The target was a class I SAM-dependent methyltransferase from Burkholderiaceae.

Target sequence: MDKAEFDSFADEYLALHTKNISASGEGPAFFAEYKIRDIAEEMERRNAVPARMLDFGAGVGTSVPWVRQYLPAAQLTCADVSERSLELAKSRFADDARFVHFDGRTLPFEPGEFDLAYAMCVFHHIDHAEHVSLLRELHRVVGARGTLVIFEHNPYNPLTVRAVNTCEFDVNARLITASRMQRACRDAGFTDVQVRYRIFFPHALAALRPLEKYLTHVPLGAQYAVYATGA

Starting nanobody, numbered sequentially along the chain: EVQLVESGGGVVQPGGSLRLSCAASGFTVSKYIMSWVRQAPGKGPEWVSYIFPLGGTTSYADSVKGRFTISRDNSKNTLYLQMNSLRPEDTALYYCAKPVRRNWNELYWLSSQGTLVTVSS

The predicted pose of the binder on its target:
Amino acid sequence: MDKAEFDSFADEYLALHTKNISASGEGPAFFAEYKIRDIAEEMERRNAVPARMLDFGAGVGTSVPWVRQYLPAAQLTCADVSERSLELAKSRFADDARFVHFDGRTLPFEPGEFDLAYAMCVFHHIDHAEHVSLLRELHRVVGARGTLVIFEHNPYNPLTVRAVNTCEFDVNARLITASRMQRACRDAGFTDVQVRYRIFFPHALAALRPLEKYLTHVPLGAQYAVYATGA
Amino acid sequence: EVQLVESGGGVVQPGGSLRLSCAASGFTVSKYIMSWVRQAPGKGPEWVSYIFPLGGTTSYADSVKGRFTISRDNSKNTLYLQMNSLRPEDTALYYCAKPVRRNWNELYWLSSQGTLVTVSS
């Protein structure tokens, strides 16, 4: 994704995101909270306390308050190509994260600087030809024992496809199958690449959401998460 | 005001047991990773155990595995450390700790005065 294209959507990001995700019956805060809670639960299962975390493609910082709530020991760095988005994120959350611009190709961090990096619905805005090179950068900065988490829309869920096709915010989105994402992660050097499907139940059926932890291998969730290890 | 008050320390014979308590106020214990730390005379602090907020997963230092159990009681907002099969090398000041983040770059482990455990014949 070129910088100018991404910047043109920055000021409209929150409004369009709120408008378009109402089909699930939930606002944008729910989706950011859901994803960060998912990371926190997985790290707890691994008996791991991530100390240095990277939000790759952080946008306006929607994950920041949830990282502070669910992973309060974590030092959070937010990286994005959009200087305007980062300015808005910094105005909202300056004390809660570090905000770093990058050129969309090379992350300005040292190898192994992070214990965990995550990308929340970022890769569907990036040309598929660039995925492996960006994942190699993520592999470099999380290092051999680090964790990468990628959340994306599931193109095999008909309601997800319908929602994306009607969403102006996602006008340049190309959906990525879980198997394509797994292959790209492996090509970039990640190991133990696991897929977990997420977001099966809309708000009207929210009482059933505790059951979603038993459905993570069923390929019908609205989104998927890829968990990968640097070596 | 955030406060932690440790209790339950004392003098015990080798092989004995003690249960330490950490009564918390000003925050909800179950929302944070909480820990027990000890400091033996003349030594630096040593992490003993911690308990995770969401699923309550517990972790222990190798020196105490199988003998110590961390737990919490949400109705009393209290953290516990059950210490069994105590050894003289467990003699230390024990205190509970809560993470406090001042900004993106600074994390503190808030603690209090602690409770003294002495294991001797």

Every structure and binding outcome described here was predicted by computation, and none was measured.

The first design carried Arg101Tyr, replacing a binder arginine that hydrogen-bonded to the backbone of target Pro72, Ala73 and Ala74. When this edit was introduced, the prediction was for looser binding than in the starting design. The variant could not be placed reliably on the target. A single hydroxyl probably could not stand in for the several hydrogen-bond donors of arginine.

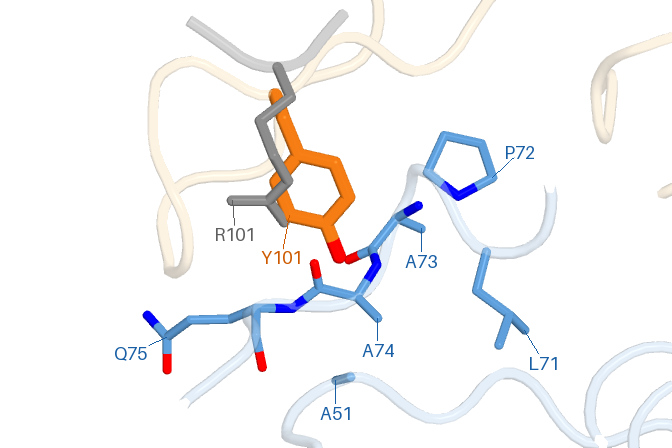
Arg101Tyr laid onto the earlier pose, with the old side chain gray, the new one orange, and target Ala51, Leu71 and Pro72 to Gln75 blue. The close-ups each come from a single predicted structure, whose polar contacts are dashed; the text counts only contacts that most of the models share.

Asn103Tyr changed a binder residue that only grazed target Asp95. The predicted interface was worse than that of the starting design. No dependable binding arrangement emerged, so a poor fit of the larger ring remained a conjecture.

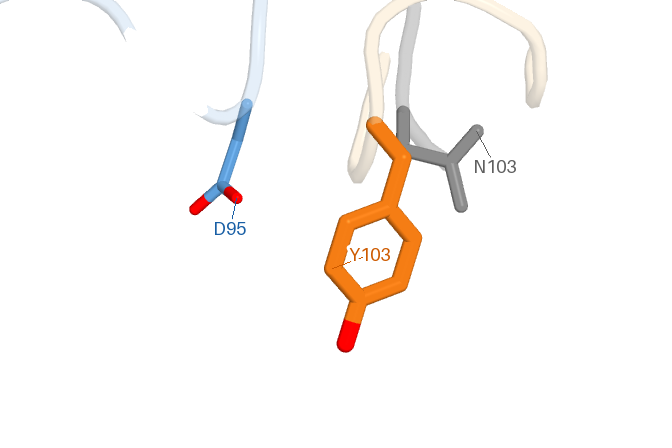
Asn103Tyr beside target Asp95.

In Trp104His, the original tryptophan lay against target Gln75, Ala97 and Arg98 and shared a backbone-to-backbone hydrogen bond with Asp95. The predicted effect on binding was detrimental. The histidine's contacts were uncertain, but its smaller, more polar ring may have covered this patch less well.

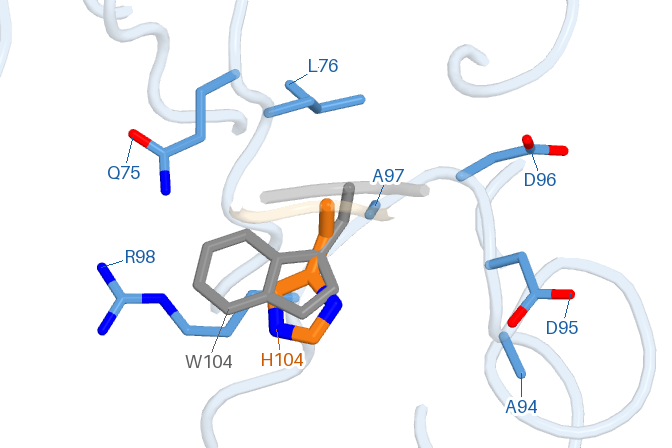
Trp104His with target Gln75, Leu76 and Ala94 to Arg98.

Tyr50Met replaced a binder residue that had no consistent contact with the target. With methionine in place, looser binding was predicted, and the starting design remained the best design so far. The model did not settle on a pose, and the contacts offered no explanation.

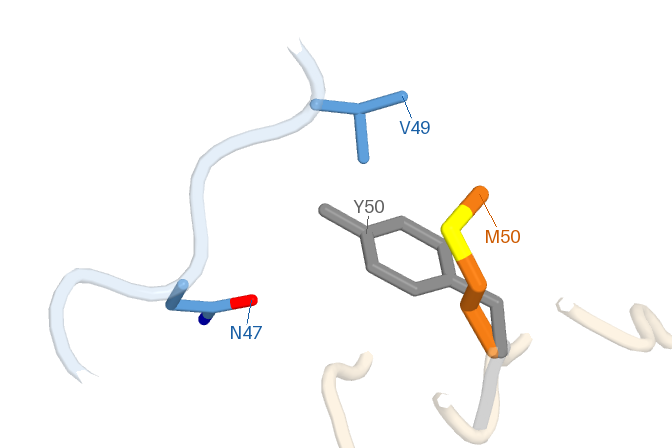
Tyr50Met laid onto the earlier pose, with target Asn47 and Val49.

Gly55Leu added a side chain where the binder had made only a backbone hydrogen bond to Glu44, in a target helix. The predicted interface was better than that of the starting design, and the edit was carried forward. Leu55 kept the hydrogen bond and also rested against target Glu41, Glu44 and Arg45. These residues are charged at their tips, but their hydrocarbon stems probably offered a nonpolar surface that leucine could cover and glycine could not.

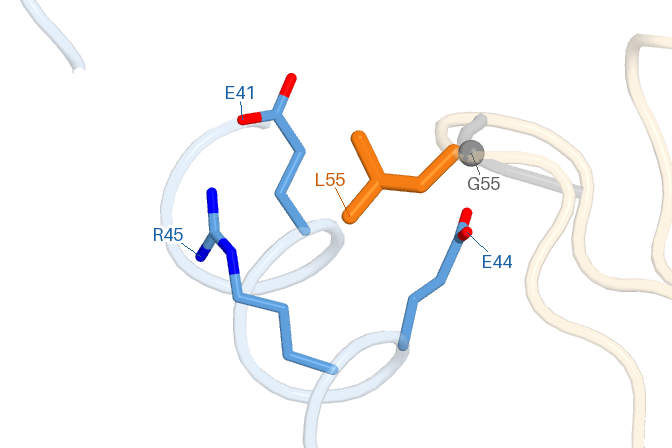
Gly55Leu with target Glu41, Glu44 and Arg45.

Tyr32Val, made on the Leu55 design, removed a binder ring that leaned on target Pro72. Its computed effect on binding was favorable, and the variant with both edits became the best design so far. Val32 made no lasting contact with the target, so direct contacts did not account for the gain. An indirect effect on the binder's loops was one possibility.

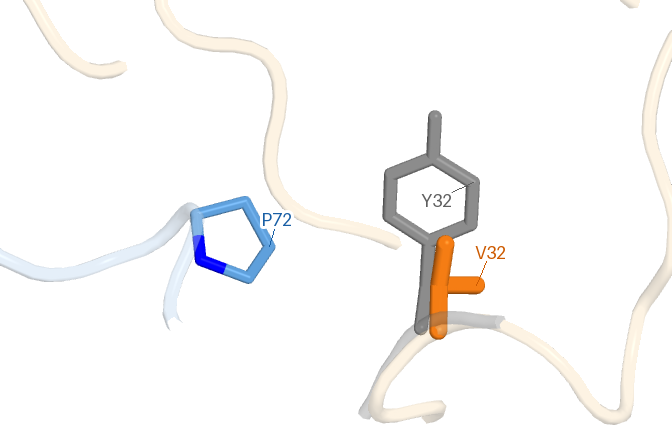
Tyr32Val near target Pro72.

Arg101Gly removed the side chain that bonded to the backbone of target Pro72, Ala73 and Ala74. In the best design so far, this arginine also touched target Gln75 and Arg68, forming a backbone hydrogen bond with the latter despite their like charges. Once glycine was introduced, much looser binding was expected. No trustworthy pose was obtained, consistent with the arginine serving as an anchor on the target loop.

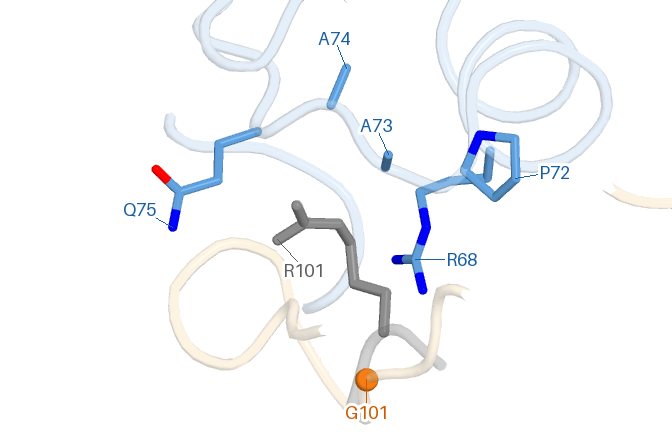
Arg101Gly with target Arg68 and Pro72 to Gln75.

Trp104Glu put an acidic side chain in place of the ring covering target Gln75, Ala97 and Arg98. The modelled interface was far worse than that of the best design so far. Glu104 kept the backbone bond to target Asp95, touched Ala97 and hydrogen-bonded to Gln75, but no longer lay against Arg98, and binder Asn105 lost its bond to Gln75. The loss of aromatic surface was a likely cause, perhaps compounded by placing a negative charge near Asp95.

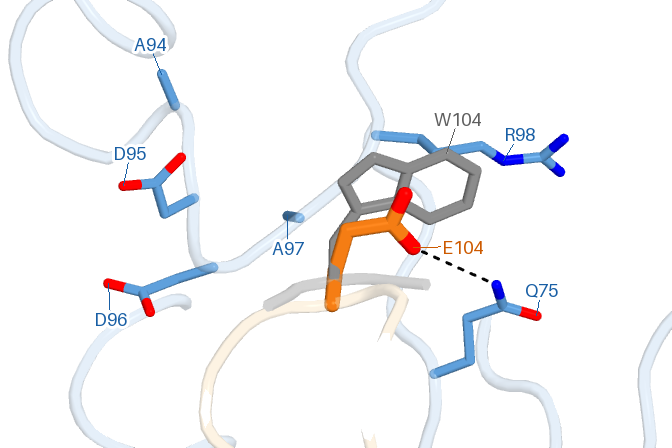
Trp104Glu with target Gln75 and Ala94 to Arg98.

Phe52Gly took away a binder ring seated against target Glu44, Asn47, Ala48 and Val49. The effect on predicted binding was unfavorable. Gly52 merely brushed Glu44. Binder Gly56 and Thr57 gained backbone hydrogen bonds to that glutamate, while binder Leu54 lost its packing with target Arg37 and Glu44, and binder Arg101 with target Gln75. The added bonds apparently could not repay the lost packing.

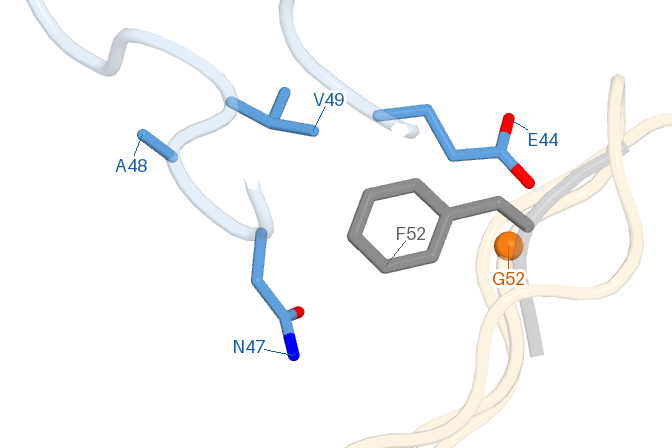
Phe52Gly with target Glu44, Asn47, Ala48 and Val49.

Arg101Trp exchanged the arginine that held the target backbone from Pro72 to Ala74 for a large aromatic residue. With this edit, the prediction showed weaker binding. Trp101 lay against target Arg68, Ala73, Ala74 and Gln75 but hydrogen-bonded only to the Pro72 backbone. Elsewhere, binder Tyr50 and Pro99 gained packing while Leu54 and Leu55 lost some. Together with the tyrosine and glycine variants, this suggested that the site rewarded arginine's hydrogen bonds more than bulk.

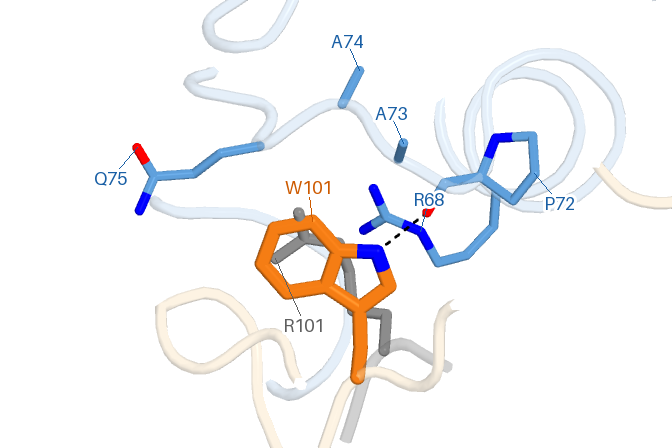
Arg101Trp with target Arg68 and Pro72 to Gln75.

Ile33Thr altered a binder residue in only marginal contact with target Val49. The computed interface was far poorer than that of the best design so far. Thr33 had no stable target contact, and binder Phe52, Leu54 and Leu55 lost packing with target Asn47, Glu44 and Arg45, respectively. The isoleucine may therefore have buttressed those binder residues in a way that the smaller, polar threonine could not.

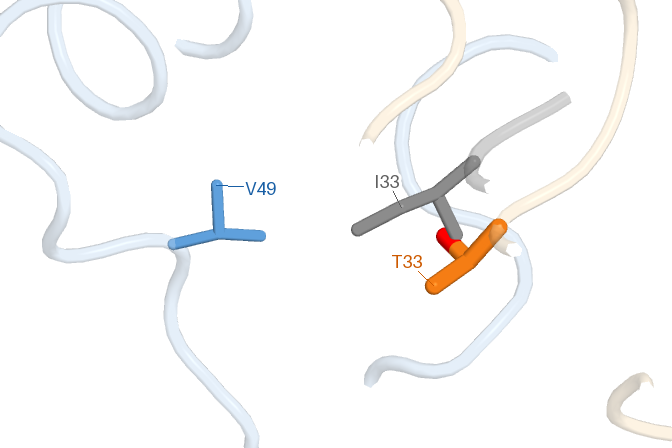
Ile33Thr near target Val49.

Phe52Arg placed a positive charge where the ring had met target Glu44 and the loop from Asn47 to Val49. Its predicted effect on binding was strongly detrimental. Arg52 touched Glu44 and hydrogen-bonded to the Ala48 backbone, but did not pack against the loop. Binder Gly56 and Thr57 again gained backbone bonds to target Glu44, while binder Leu54, Leu55 and Arg101 each lost some packing. As with glycine, polar contacts seemed a poor substitute for a nonpolar ring.

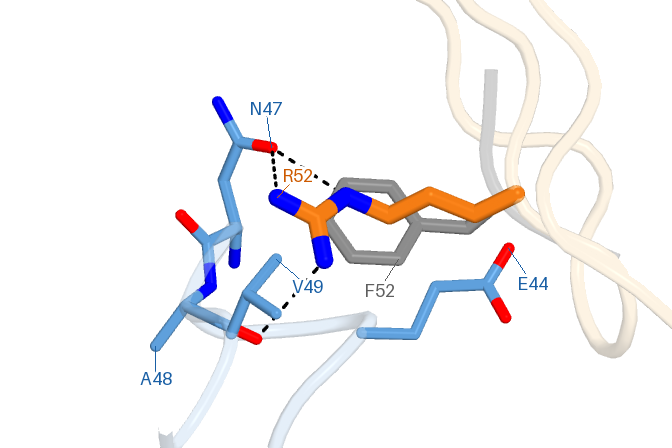
Phe52Arg with target Glu44, Asn47, Ala48 and Val49.

Leu107Tyr enlarged a binder side chain resting on target Ala73. When tyrosine was introduced, binding was predicted to loosen. Tyr107 still touched Ala73, while target Gln75 lost its hydrogen bond with binder Asn105 and gained a backbone one with binder Trp104. The larger ring found no new partner, although these changes did not clearly explain the decline.

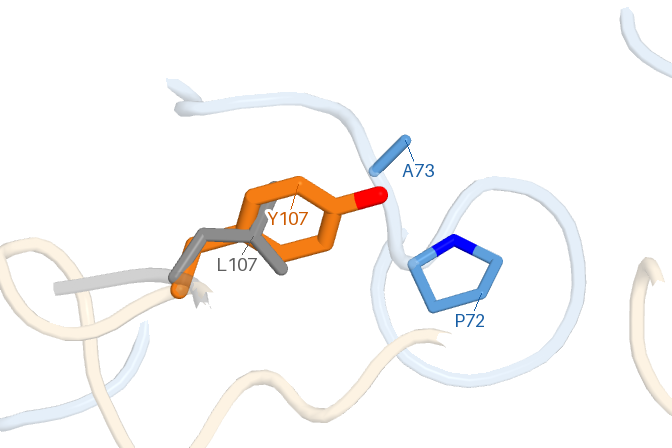
Leu107Tyr with target Pro72 and Ala73.

Asn103Glu replaced a neutral binder residue that now sat against target Asp95. The predicted interface fell below that of the best design so far. Glu103 brought its negative charge close to the aspartate, making repulsion a plausible contributor. Binder Gly56 and Ser59 gained hydrogen bonds to the target, but binder Arg101 and Asn105 lost contacts with target Gln75. Since tyrosine had also fared worse here, size may have mattered too.

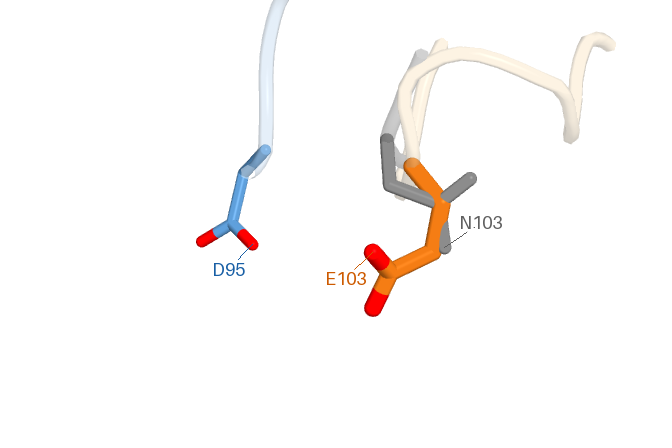
Asn103Glu beside target Asp95.

Trp104His was then made in the design containing Val32 and Leu55, where the tryptophan still covered target Gln75, Ala97 and Arg98. The effect on modelled binding was again detrimental. This time the contacts could be read: His104 kept the backbone bond with target Asp95, touched Ala97 and Arg98, and made a backbone hydrogen bond to Gln75 in place of packing against it. The smaller ring probably filled the site less completely.

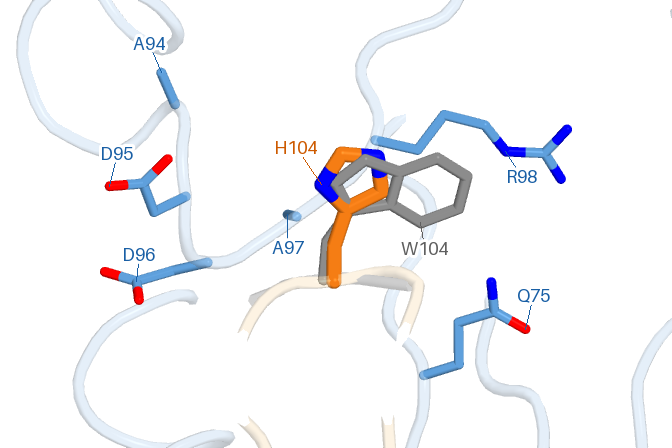
Trp104His with target Gln75 and Ala94 to Arg98.

Trp104Tyr substituted a phenol for the indole lying on target Gln75, Ala97 and Arg98. The predicted interface was better than that of the best design so far, and the edit was kept. Tyr104 retained those contacts and the backbone bond with target Asp95, reached Leu76, and added a backbone hydrogen bond to Gln75 and a hydrogen bond to Arg98. Binder Asn105 lost its bond to target Gln75, and binder Arg101 no longer pressed against the like-charged target Arg68. Tyrosine appeared to combine enough aromatic surface, which histidine and glutamate lacked, with a well-placed hydroxyl.

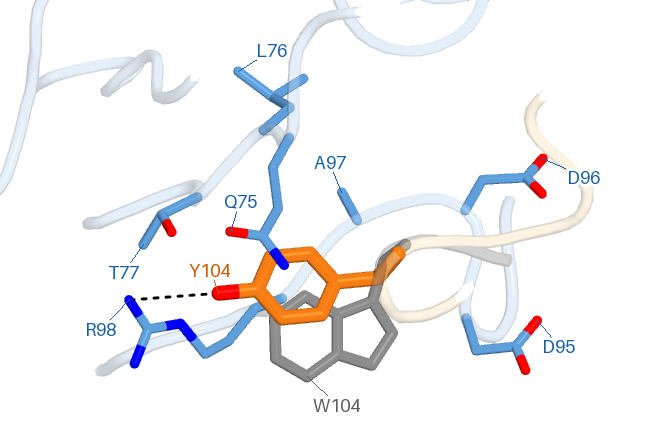
Trp104Tyr with target Gln75 to Thr77 and Asp95 to Arg98.

The best design overall combined Tyr32Val, Gly55Leu and Trp104Tyr. It was predicted to bind far better than the starting design, with moderate confidence in the modelled interface.

Final sequence: EVQLVESGGGVVQPGGSLRLSCAASGFTVSKVIMSWVRQAPGKGPEWVSYIFPLLGTTSYADSVKGRFTISRDNSKNTLYLQMNSLRPEDTALYYCAKPVRRNYNELYWLSSQGTLVTVSS

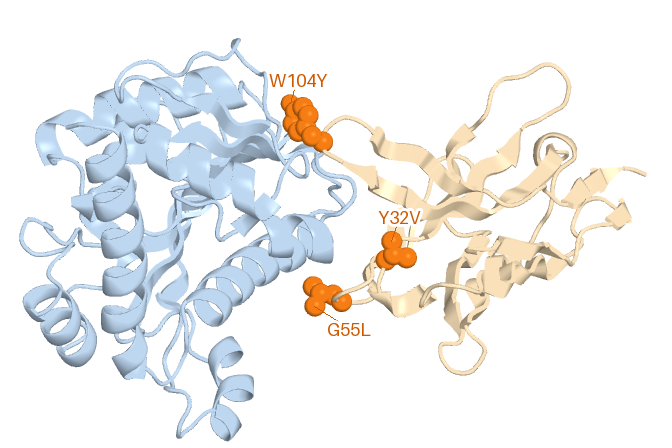
The final complex, with the target pale blue, the binder pale orange and the side chains that differ from the start as orange spheres.

Taken together, the predictions favored nonpolar binder side chains against the target helix around Glu44 and the loop that follows it: phenylalanine at 52 and leucine at 55, beside the unvaried Leu54 and apparently supported by Ile33. They favored arginine at binder position 101, to hydrogen-bond with the target backbone from Pro72 to Ala74, and tyrosine at 104, to cover target Gln75, Leu76, Ala97 and Arg98 while also forming hydrogen bonds. At the binder's periphery they preferred a small, neutral asparagine at 103 and leucine at 107, as well as Val32 and Tyr50 for reasons the contacts did not reveal.

The predictions disfavored replacing Arg101, removing the ring at 52, making position 33 smaller and polar, using histidine at 104 or tyrosine at 103 or 107, and placing acidic residues at 103 or 104 near target Asp95. New hydrogen bonds did not rescue designs that had given up packing at positions 52 or 104.